User: What is the target, and where is the site?

Advisor: It is a STAS domain-containing protein from Streptomyces. The site is a mostly helical surface, with exposed hydrophobic side chains bordered by polar and charged ones.

User: Here are the starting sequences.

Target: MTTFPPHNLTLTRTVTDPHIVHIAITGDLDYDTSEEFLETVAEEMDARPELRELHLDCAELGTCDSMGLSILLMVHRRVTLAGIKLYLDNRQPALNRLLGITGTFRHFIGEPEGGEVPTAGSETRIVHPRDEN

Binder: SLSIKEAIAELIEKLKNGELSSPEDIAKEIEKLKEMAAEAKNERLAQYLDGVVELVYISRKNLTEEKKKAVIDMLEEIYKKFFGQ

The two are predicted to dock like this:
């Protein structure tokens, strides 16, 4: 067993269904931590050929800089090509702001906006924009 | 014939100067950089550039100045991390 150098990322996975994996992210997504993140996602995809949903729990996510966003975008593309839907659960305001200013919010969240017209009973499909400095 | 360092820097300047405005042309240039990185066996650089081109692709119908700035910022951060001081 090889000990990794100390870094600010812990990934905790929980599997409750063969089609669904949850990965809780604690710490930062940046240049120094992105390789471990990518490897963890790849391992889950390889280990679970029937995986349909990957949930990234962002409640304890710290900093996600431009390098972290680049990796999230690449992960989203790769899991989507494999038929897996990516969810960013429990996002904090800083991550929502980043997704908002980069125009990636809808891409990651998958919420319908302008694509479907609720005729009755449907209220708000989209939480408020990321315009909350 | 440019090095990948020089090619990234040139793309950043073209974006800042408005010399590239079409999302399709911008994505094409980033794809060329990805190919250069892969040919140089720099898998990490290719992975990050893959994320940048995805951002451009997502923004194809409405590449606002804010989204273009985000692309520039990502490229500048990549440049700094891989070729900076």
């Amino acid at each position: 067993m090889t000990t990794f150098p100390p870094h600010n990322l812990t990934l905790t996975r929980t599997v409750t269904d063969p089609h669904i994996v949850h990965i809780a992210i604690t710490g930062d997504l940046d240049y120094d931590t992105s390789e471990e993140f990518l490897e963890t996602v790849a391992e889950e995809m390889d280990a679970r050929p029937e995986l349909r949903e990957l949930h990234l729990d962002c409640a304890e996510l710290g900093t996600c800089d431009s390098m972290g966003l680049s990796i999230l975008l690449m992960v989203h593309r790769r899991v989507t090509l494999a038929g897996i839907k990516l969810y960013l659960d429990n996002r904090q305001p800083a991550l929502n702001r980043l997704l908002g200013i980069t125009g990636t919010f809808r891409h990651f969240i998958g919420e319908p906006e302008g694509g479907e017209v609720p005729t009755a009973g449907s209220e708000t499909r989209i939480v408020h924009p990321r315009d909350e400095n | 014939s440019l090095s990948i360092k020089e090619a990234i820097a040139e793309l950043i300047e073209k974006l800042k100067n408005g010399e590239l405005s079409s999302p399709e042309d911008i994505a094409k240039e980033i794809e060329k950089l990805k190919e250069m990185a892969a040919e140089a066996k720099n898998e990490r650089l290719a992975q990050y550039l893959d994320g940048v081109v995805e951002l451009v692709y997502i923004s194809r119908k409405n590449l606002t100045e804010e989204k273009k700035k985000a692309v520039i910022d990502m490229l500048e951060e990549i440049y700094k991390k891989f070729f900076g001081q």

How do they meet?

Advisor: All structures and binding outcomes here are computed, not measured. The binder's helices 3 and 4 lie across target M67, S70, L73 and M74, reaching Y31 on one side and T102 on the other. Each trial is compared with the working design, the best so far.

User: Are Y48K, S59G, K67Y and E77K together favourable for binding?

Advisor: Unfavourable, by prediction. In helix 3, binder Y48 packs against target Y31, M67 and I71; lysine keeps Y31 but leaves the other two. Binder position 67 loses target G103, and the pose shifts. Losing the ring may matter, but no substitution is isolated.

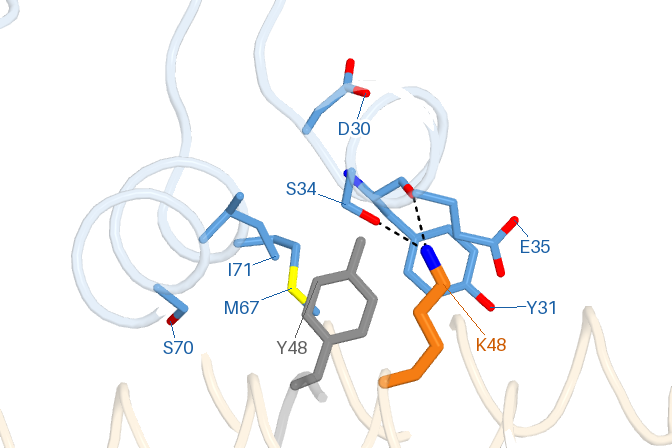
Y48K near target Y31, S34, M67 and I71, with the old side chain gray, the new one orange and target residues blue. Throughout, dashed lines are the polar contacts of just the one model drawn; the description keeps to bonds found in a majority of the models.

User: Would you expect E54Y to loosen the binder's hold?

Advisor: Yes, the predicted hold is far looser. Binder E54, in helix 3, lies against target L73 and R77, whereas the tyrosine variant has no reliable placement. An acid plausibly suits that arginine better than a bulky ring.

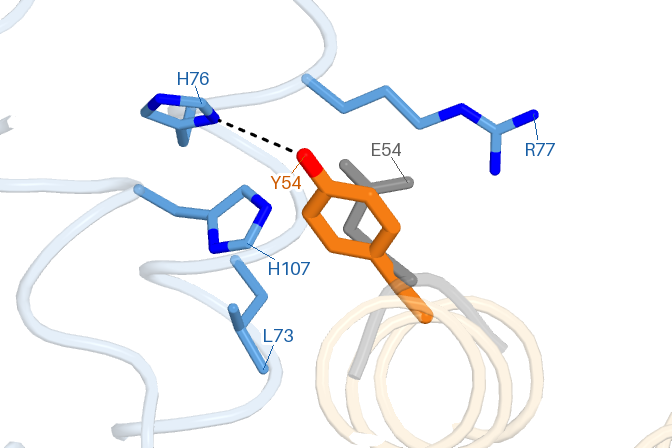
E54Y with target L73, H76, R77 and H107.

User: Does E66Y damage the interface?

Advisor: Yes, binding likely suffers. Both side chains only graze target I101 from helix 4, so the contacts do not explain it.

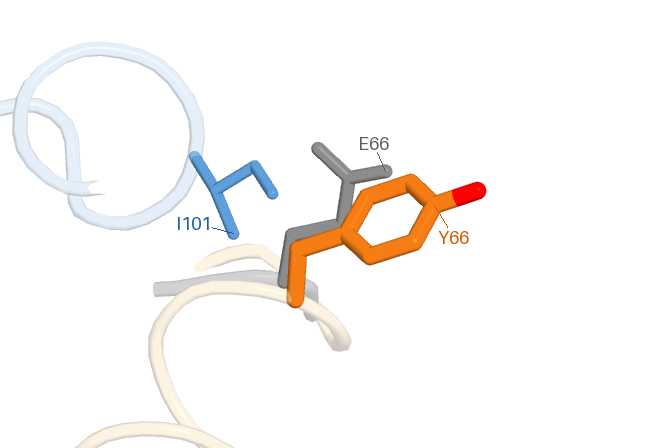
E66Y beside target I101.

User: Is L55F favourable or unfavourable?

Advisor: It is predicted to be unfavourable. Binder L55, in helix 3, touches target T102, and phenylalanine adds L69, L73 and T104. But binder R44 and Y48 lose hydrogen bonds, suggesting that the ring disturbs the surrounding fit.

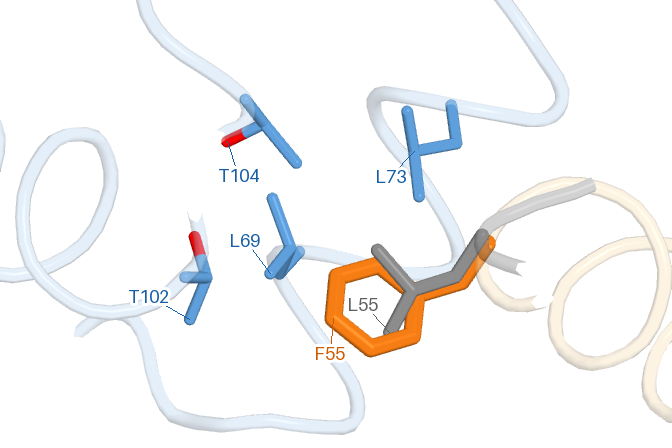
L55F among target L69, L73, T102 and T104.

User: Would Y48Q, E66M, K67D and E77S loosen the hold?

Advisor: Yes, greatly, in the model, and no dependable pose emerges. The set removes the ring against target M67 and I71 and reverses the charge beside G103, but the blame cannot be divided.

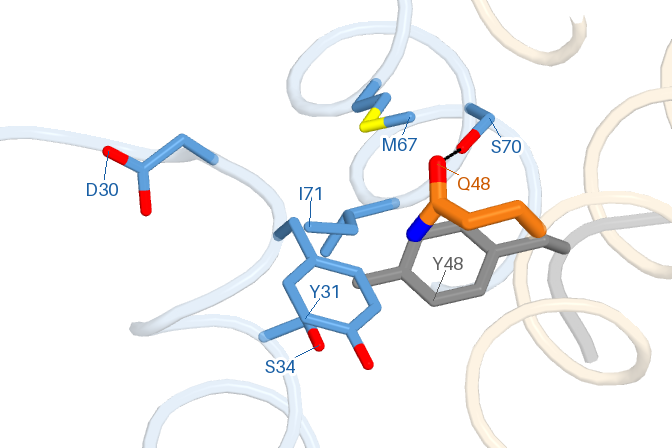
Y48Q near target Y31, S34, M67 and I71.

User: Does G51A harm the interface?

Advisor: No, it likely benefits binding greatly, and it enters the working design. Binder G51, in helix 3, only skims target S70, L73 and M74; alanine packs against S70. Its methyl group probably fills a small gap and steadies the helix. Binder R44 also trades target Y31 for a salt bridge with E35, to which binder Y48 now hydrogen-bonds.

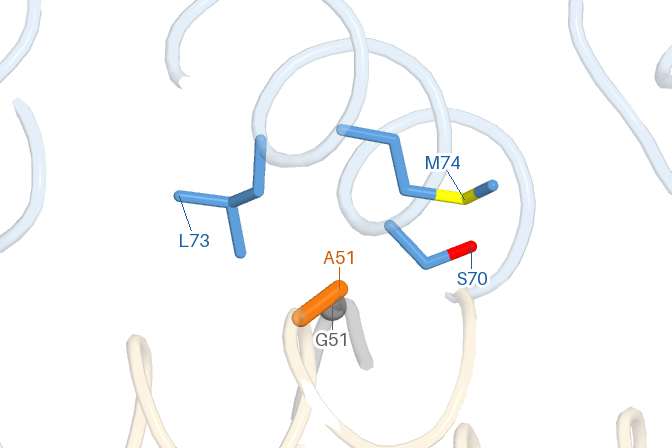
G51A facing target S70, L73 and M74.

User: Is K81R favourable for binding?

Advisor: The prediction is unfavourable. Binder K81, in helix 4, packs against target Y31, hydrogen-bonds to S34 and pairs with E35. Arginine keeps those interactions, so the contacts offer no clear reason.

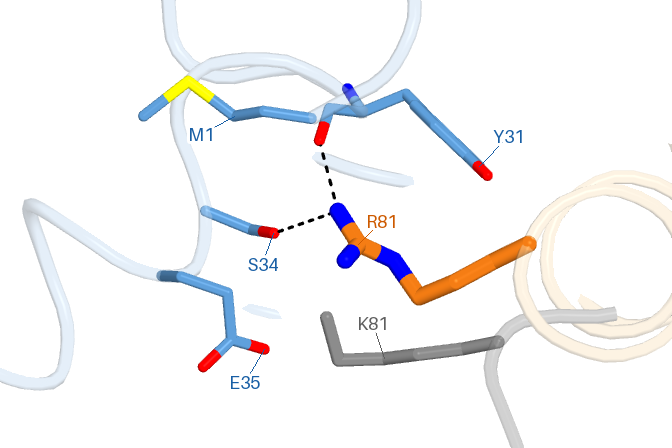
K81R with target Y31, S34 and E35.

User: Would you expect V53I, L55K, I58V and E77K to loosen the hold?

Advisor: Yes, the predicted loss is large, with no trustworthy pose. Binder I58, which rests on target T104 and H107 from helix 3, is shortened, and L55K puts a charge near target L73. Either could contribute.

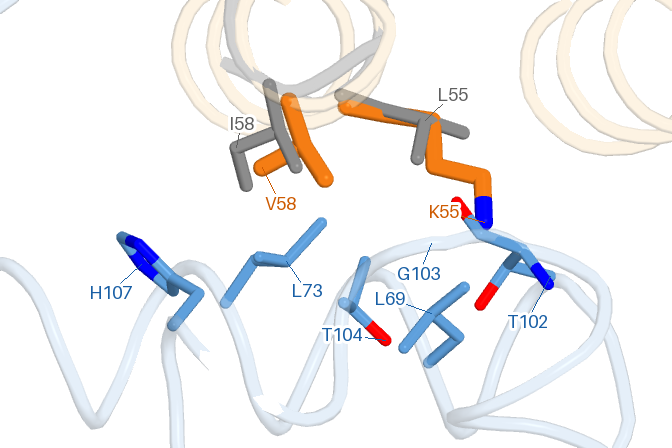
I58V and L55K laid onto the earlier design's pose, near target L73, T102, T104 and H107.

User: Does K67R damage the interface?

Advisor: No, binding likely benefits, and the working design takes it up. From helix 4, lysine touches target T102, while arginine spans T102 and G103. Its broad, flat tip may cover this edge better. Binder E66 and A70 also settle against target I101 and T102.

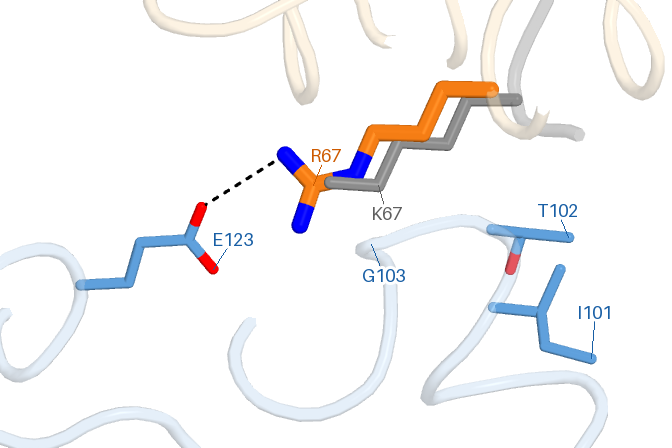
K67R beside target I101, T102 and G103.

User: Are Q47H, R60H, M74T and K80Q favourable together?

Advisor: They are computed to be unfavourable. Binder M74, in helix 4, packs against target L69, S70 and L73, whereas threonine only brushes S66 and S70. Binder position 80 loses target Y31, and the pose moves. Lost hydrophobic reach is a plausible cause, though not isolated.

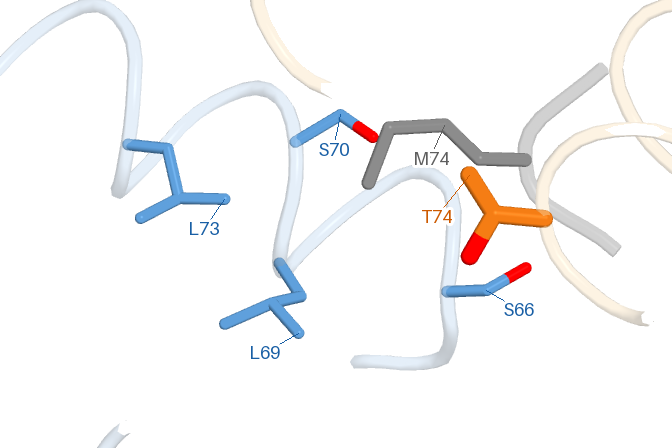
M74T with target S66, L69, S70 and L73.

User: With A51 and R67 in place, would K81R loosen the hold?

Advisor: No, the predicted hold is about unchanged. Arginine keeps target Y31, gives up M67 and S34, and forms a salt bridge with D32. The exchanges may cancel, and the working design keeps lysine.

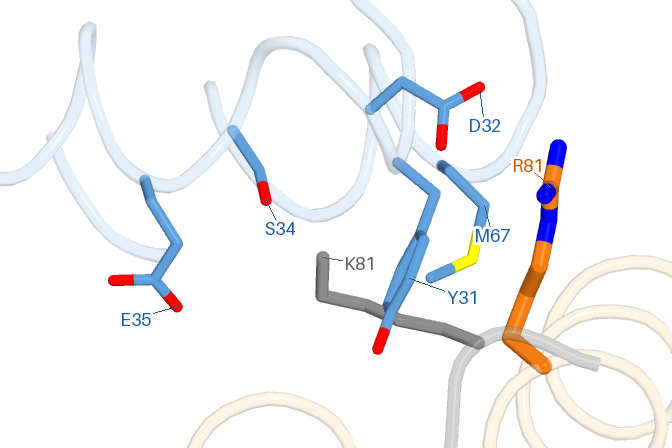
K81R near target Y31, D32, S34 and M67.

User: Do Y48M, Y57Q, A70L and M74A damage the interface?

Advisor: Yes, binding likely suffers badly. Binder position 48 loses its hydrogen bonds to target S34 and E35, position 74 withdraws from L69, S70 and L73, and position 70 moves from T102 to S66. The pose shifts, perhaps because two large central side chains are replaced at once.

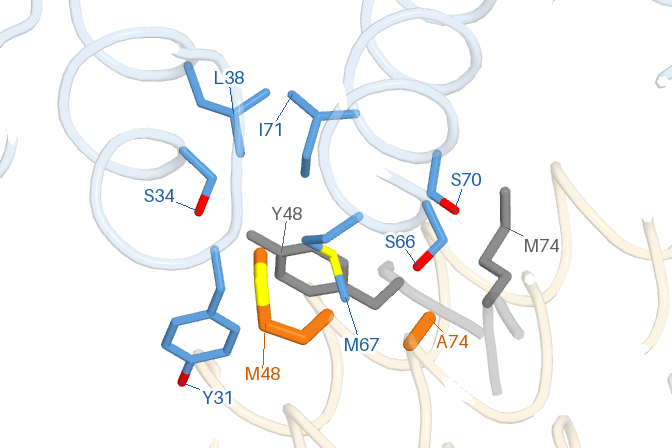
Y48M and M74A near target Y31, S34, M67 and S70.

User: Is E77K alone favourable or unfavourable?

Advisor: Neither; it looks neutral in the model and is not kept. Binder E77, in helix 4, touches target M67 and sits near the like-charged D65. Lysine keeps M67 and removes that repulsion, so charge reversal alone seems insufficient.

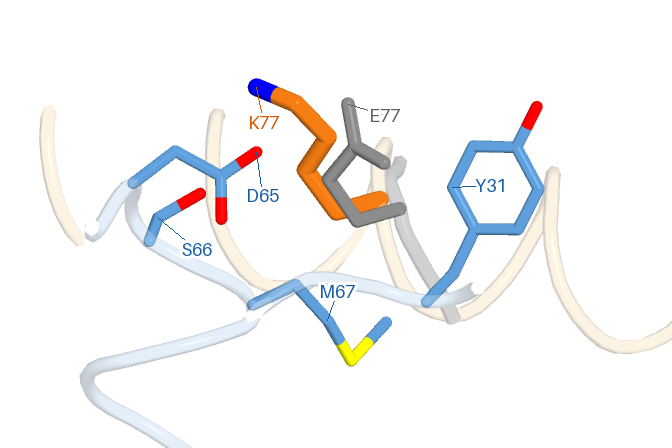
E77K beside target D65, S66 and M67.

User: Would D50Q, Y57Q, E66Q and E77V loosen the hold?

Advisor: No, they are predicted to tighten it, and all join the working design. Valine takes an acid away from target D65 and packs against S66 and M67, which plausibly suits a nonpolar side chain. Binder Q50, in helix 3, loses its salt bridges but stays on target R77, which binder E54 now packs against in a shifted pose. Binder Q66 stays on target I101, and Q57 makes no lasting contact. The credit belongs to the set.

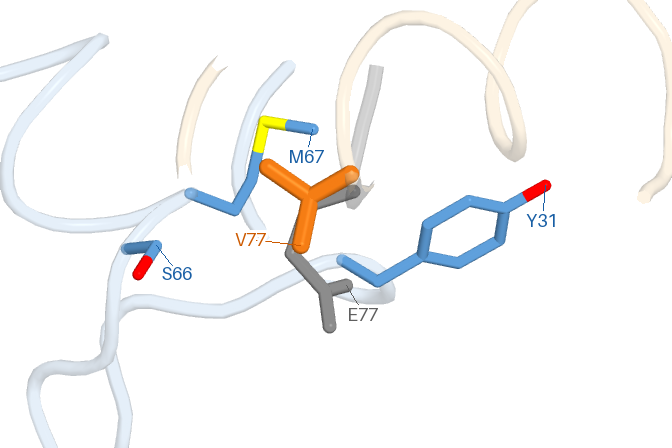
E77V with target Y31, S66 and M67.

User: Do R44H, E54W, Q66F and V77P harm the interface?

Advisor: Yes, the expected damage is large. In helix 3, binder positions 44 and 54 lose their salt bridges to target E35 and R77, although tryptophan adds packing on L73 and M74. Position 66 leaves target I101, and the pose changes. Proline may also distort helix 4.

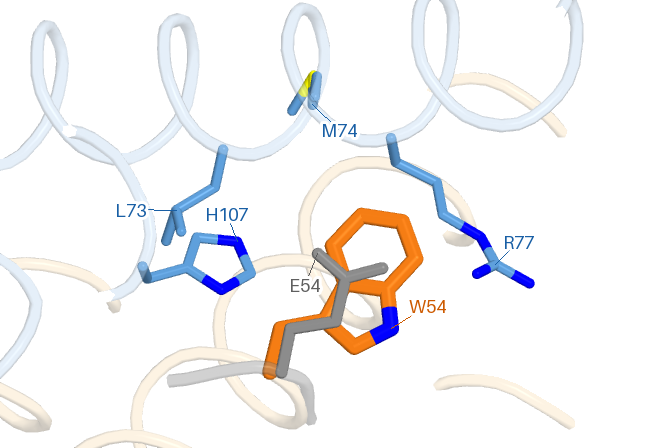
E54W near target L73, M74, R77 and H107.

User: Is A70S favourable for binding?

Advisor: It is predicted to be neutral, so alanine stays. Both small side chains rest on target T102 from helix 4, and the hydroxyl appears to add nothing.

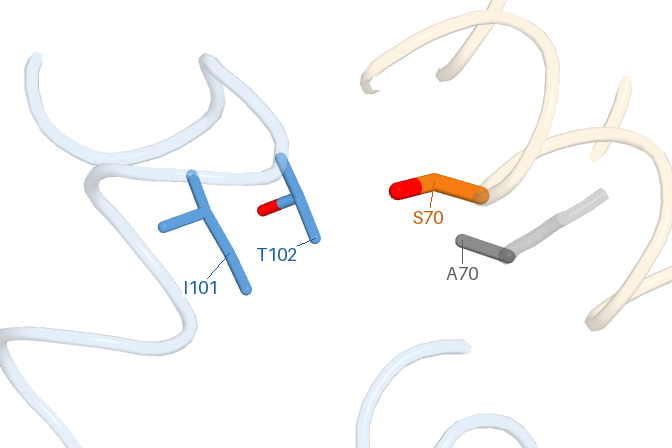
A70S beside target I101 and T102.

User: Would you expect E54Y, S59N, D73T and V77S to loosen the hold?

Advisor: Yes, it loosens in the prediction. Tyrosine gains hydrogen bonds to target H76 and H107, and asparagine to the T102 backbone. However, the salt bridge to target R77 disappears, and serine scarcely reaches S66 and M67. Those losses may outweigh the gains.

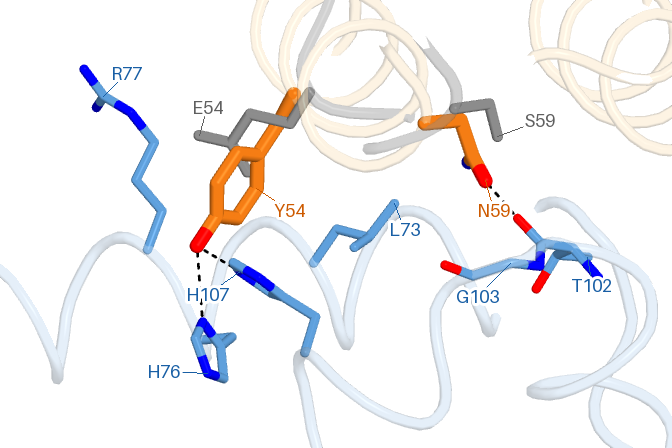
E54Y and S59N near target H76, R77, T102 and H107.

User: Does Y48L damage the interface?

Advisor: Yes, binding likely suffers. Binder Y48 hydrogen-bonds to target E35 and packs against M67, S70, I71 and M74; leucine keeps only M74. Hydrophobicity alone apparently cannot replace the ring's reach and its hydroxyl.

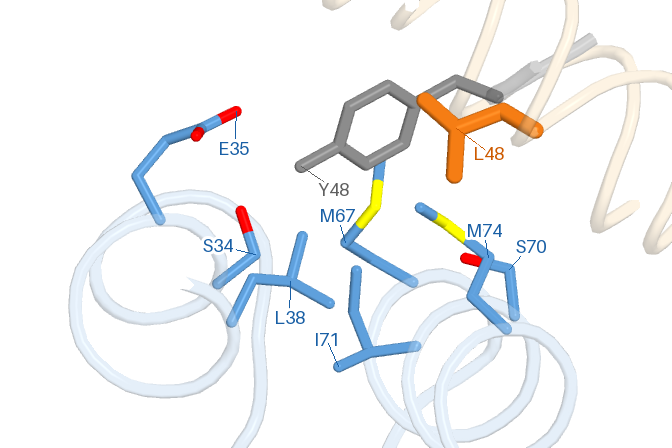
Y48L among target E35, M67, S70, I71 and M74.

User: Which design is best overall?

Advisor: The one carrying D50Q, G51A, Y57Q, E66Q, K67R and E77V. Its predicted binding is far better than the start's, and its interface is modelled with confidence.

Final binder: SLSIKEAIAELIEKLKNGELSSPEDIAKEIEKLKEMAAEAKNERLAQYLQAVVELVQISRKNLTEQRKKAVIDMLEVIYKKFFGQ

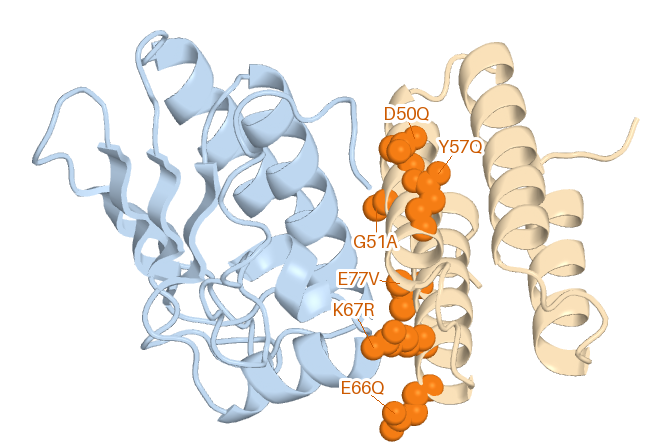
The final complex, with the target pale blue, the binder pale orange and side chains that differ from the start as orange spheres.

User: What does this target want from a binder?

Advisor: At the centre, the predictions favour tyrosine at binder position 48, spanning target E35 and the M67, I71 and M74 patch, and alanine at 51 against target S70. Binder M74 and I58 supply hydrophobic packing, though neither is tested alone.

Around the rim, they favour basic residues at binder positions 44 and 81 near target E35, glutamate at 54 against target R77, arginine at 67 over target T102 and G103, and a small residue at 70. Binder V77 against target M67 is favoured as part of a set with Q50, Q57 and Q66.

They argue against replacing binder Y48 or putting aromatic rings at 54, 55 or 66, even where a larger side chain makes more contacts.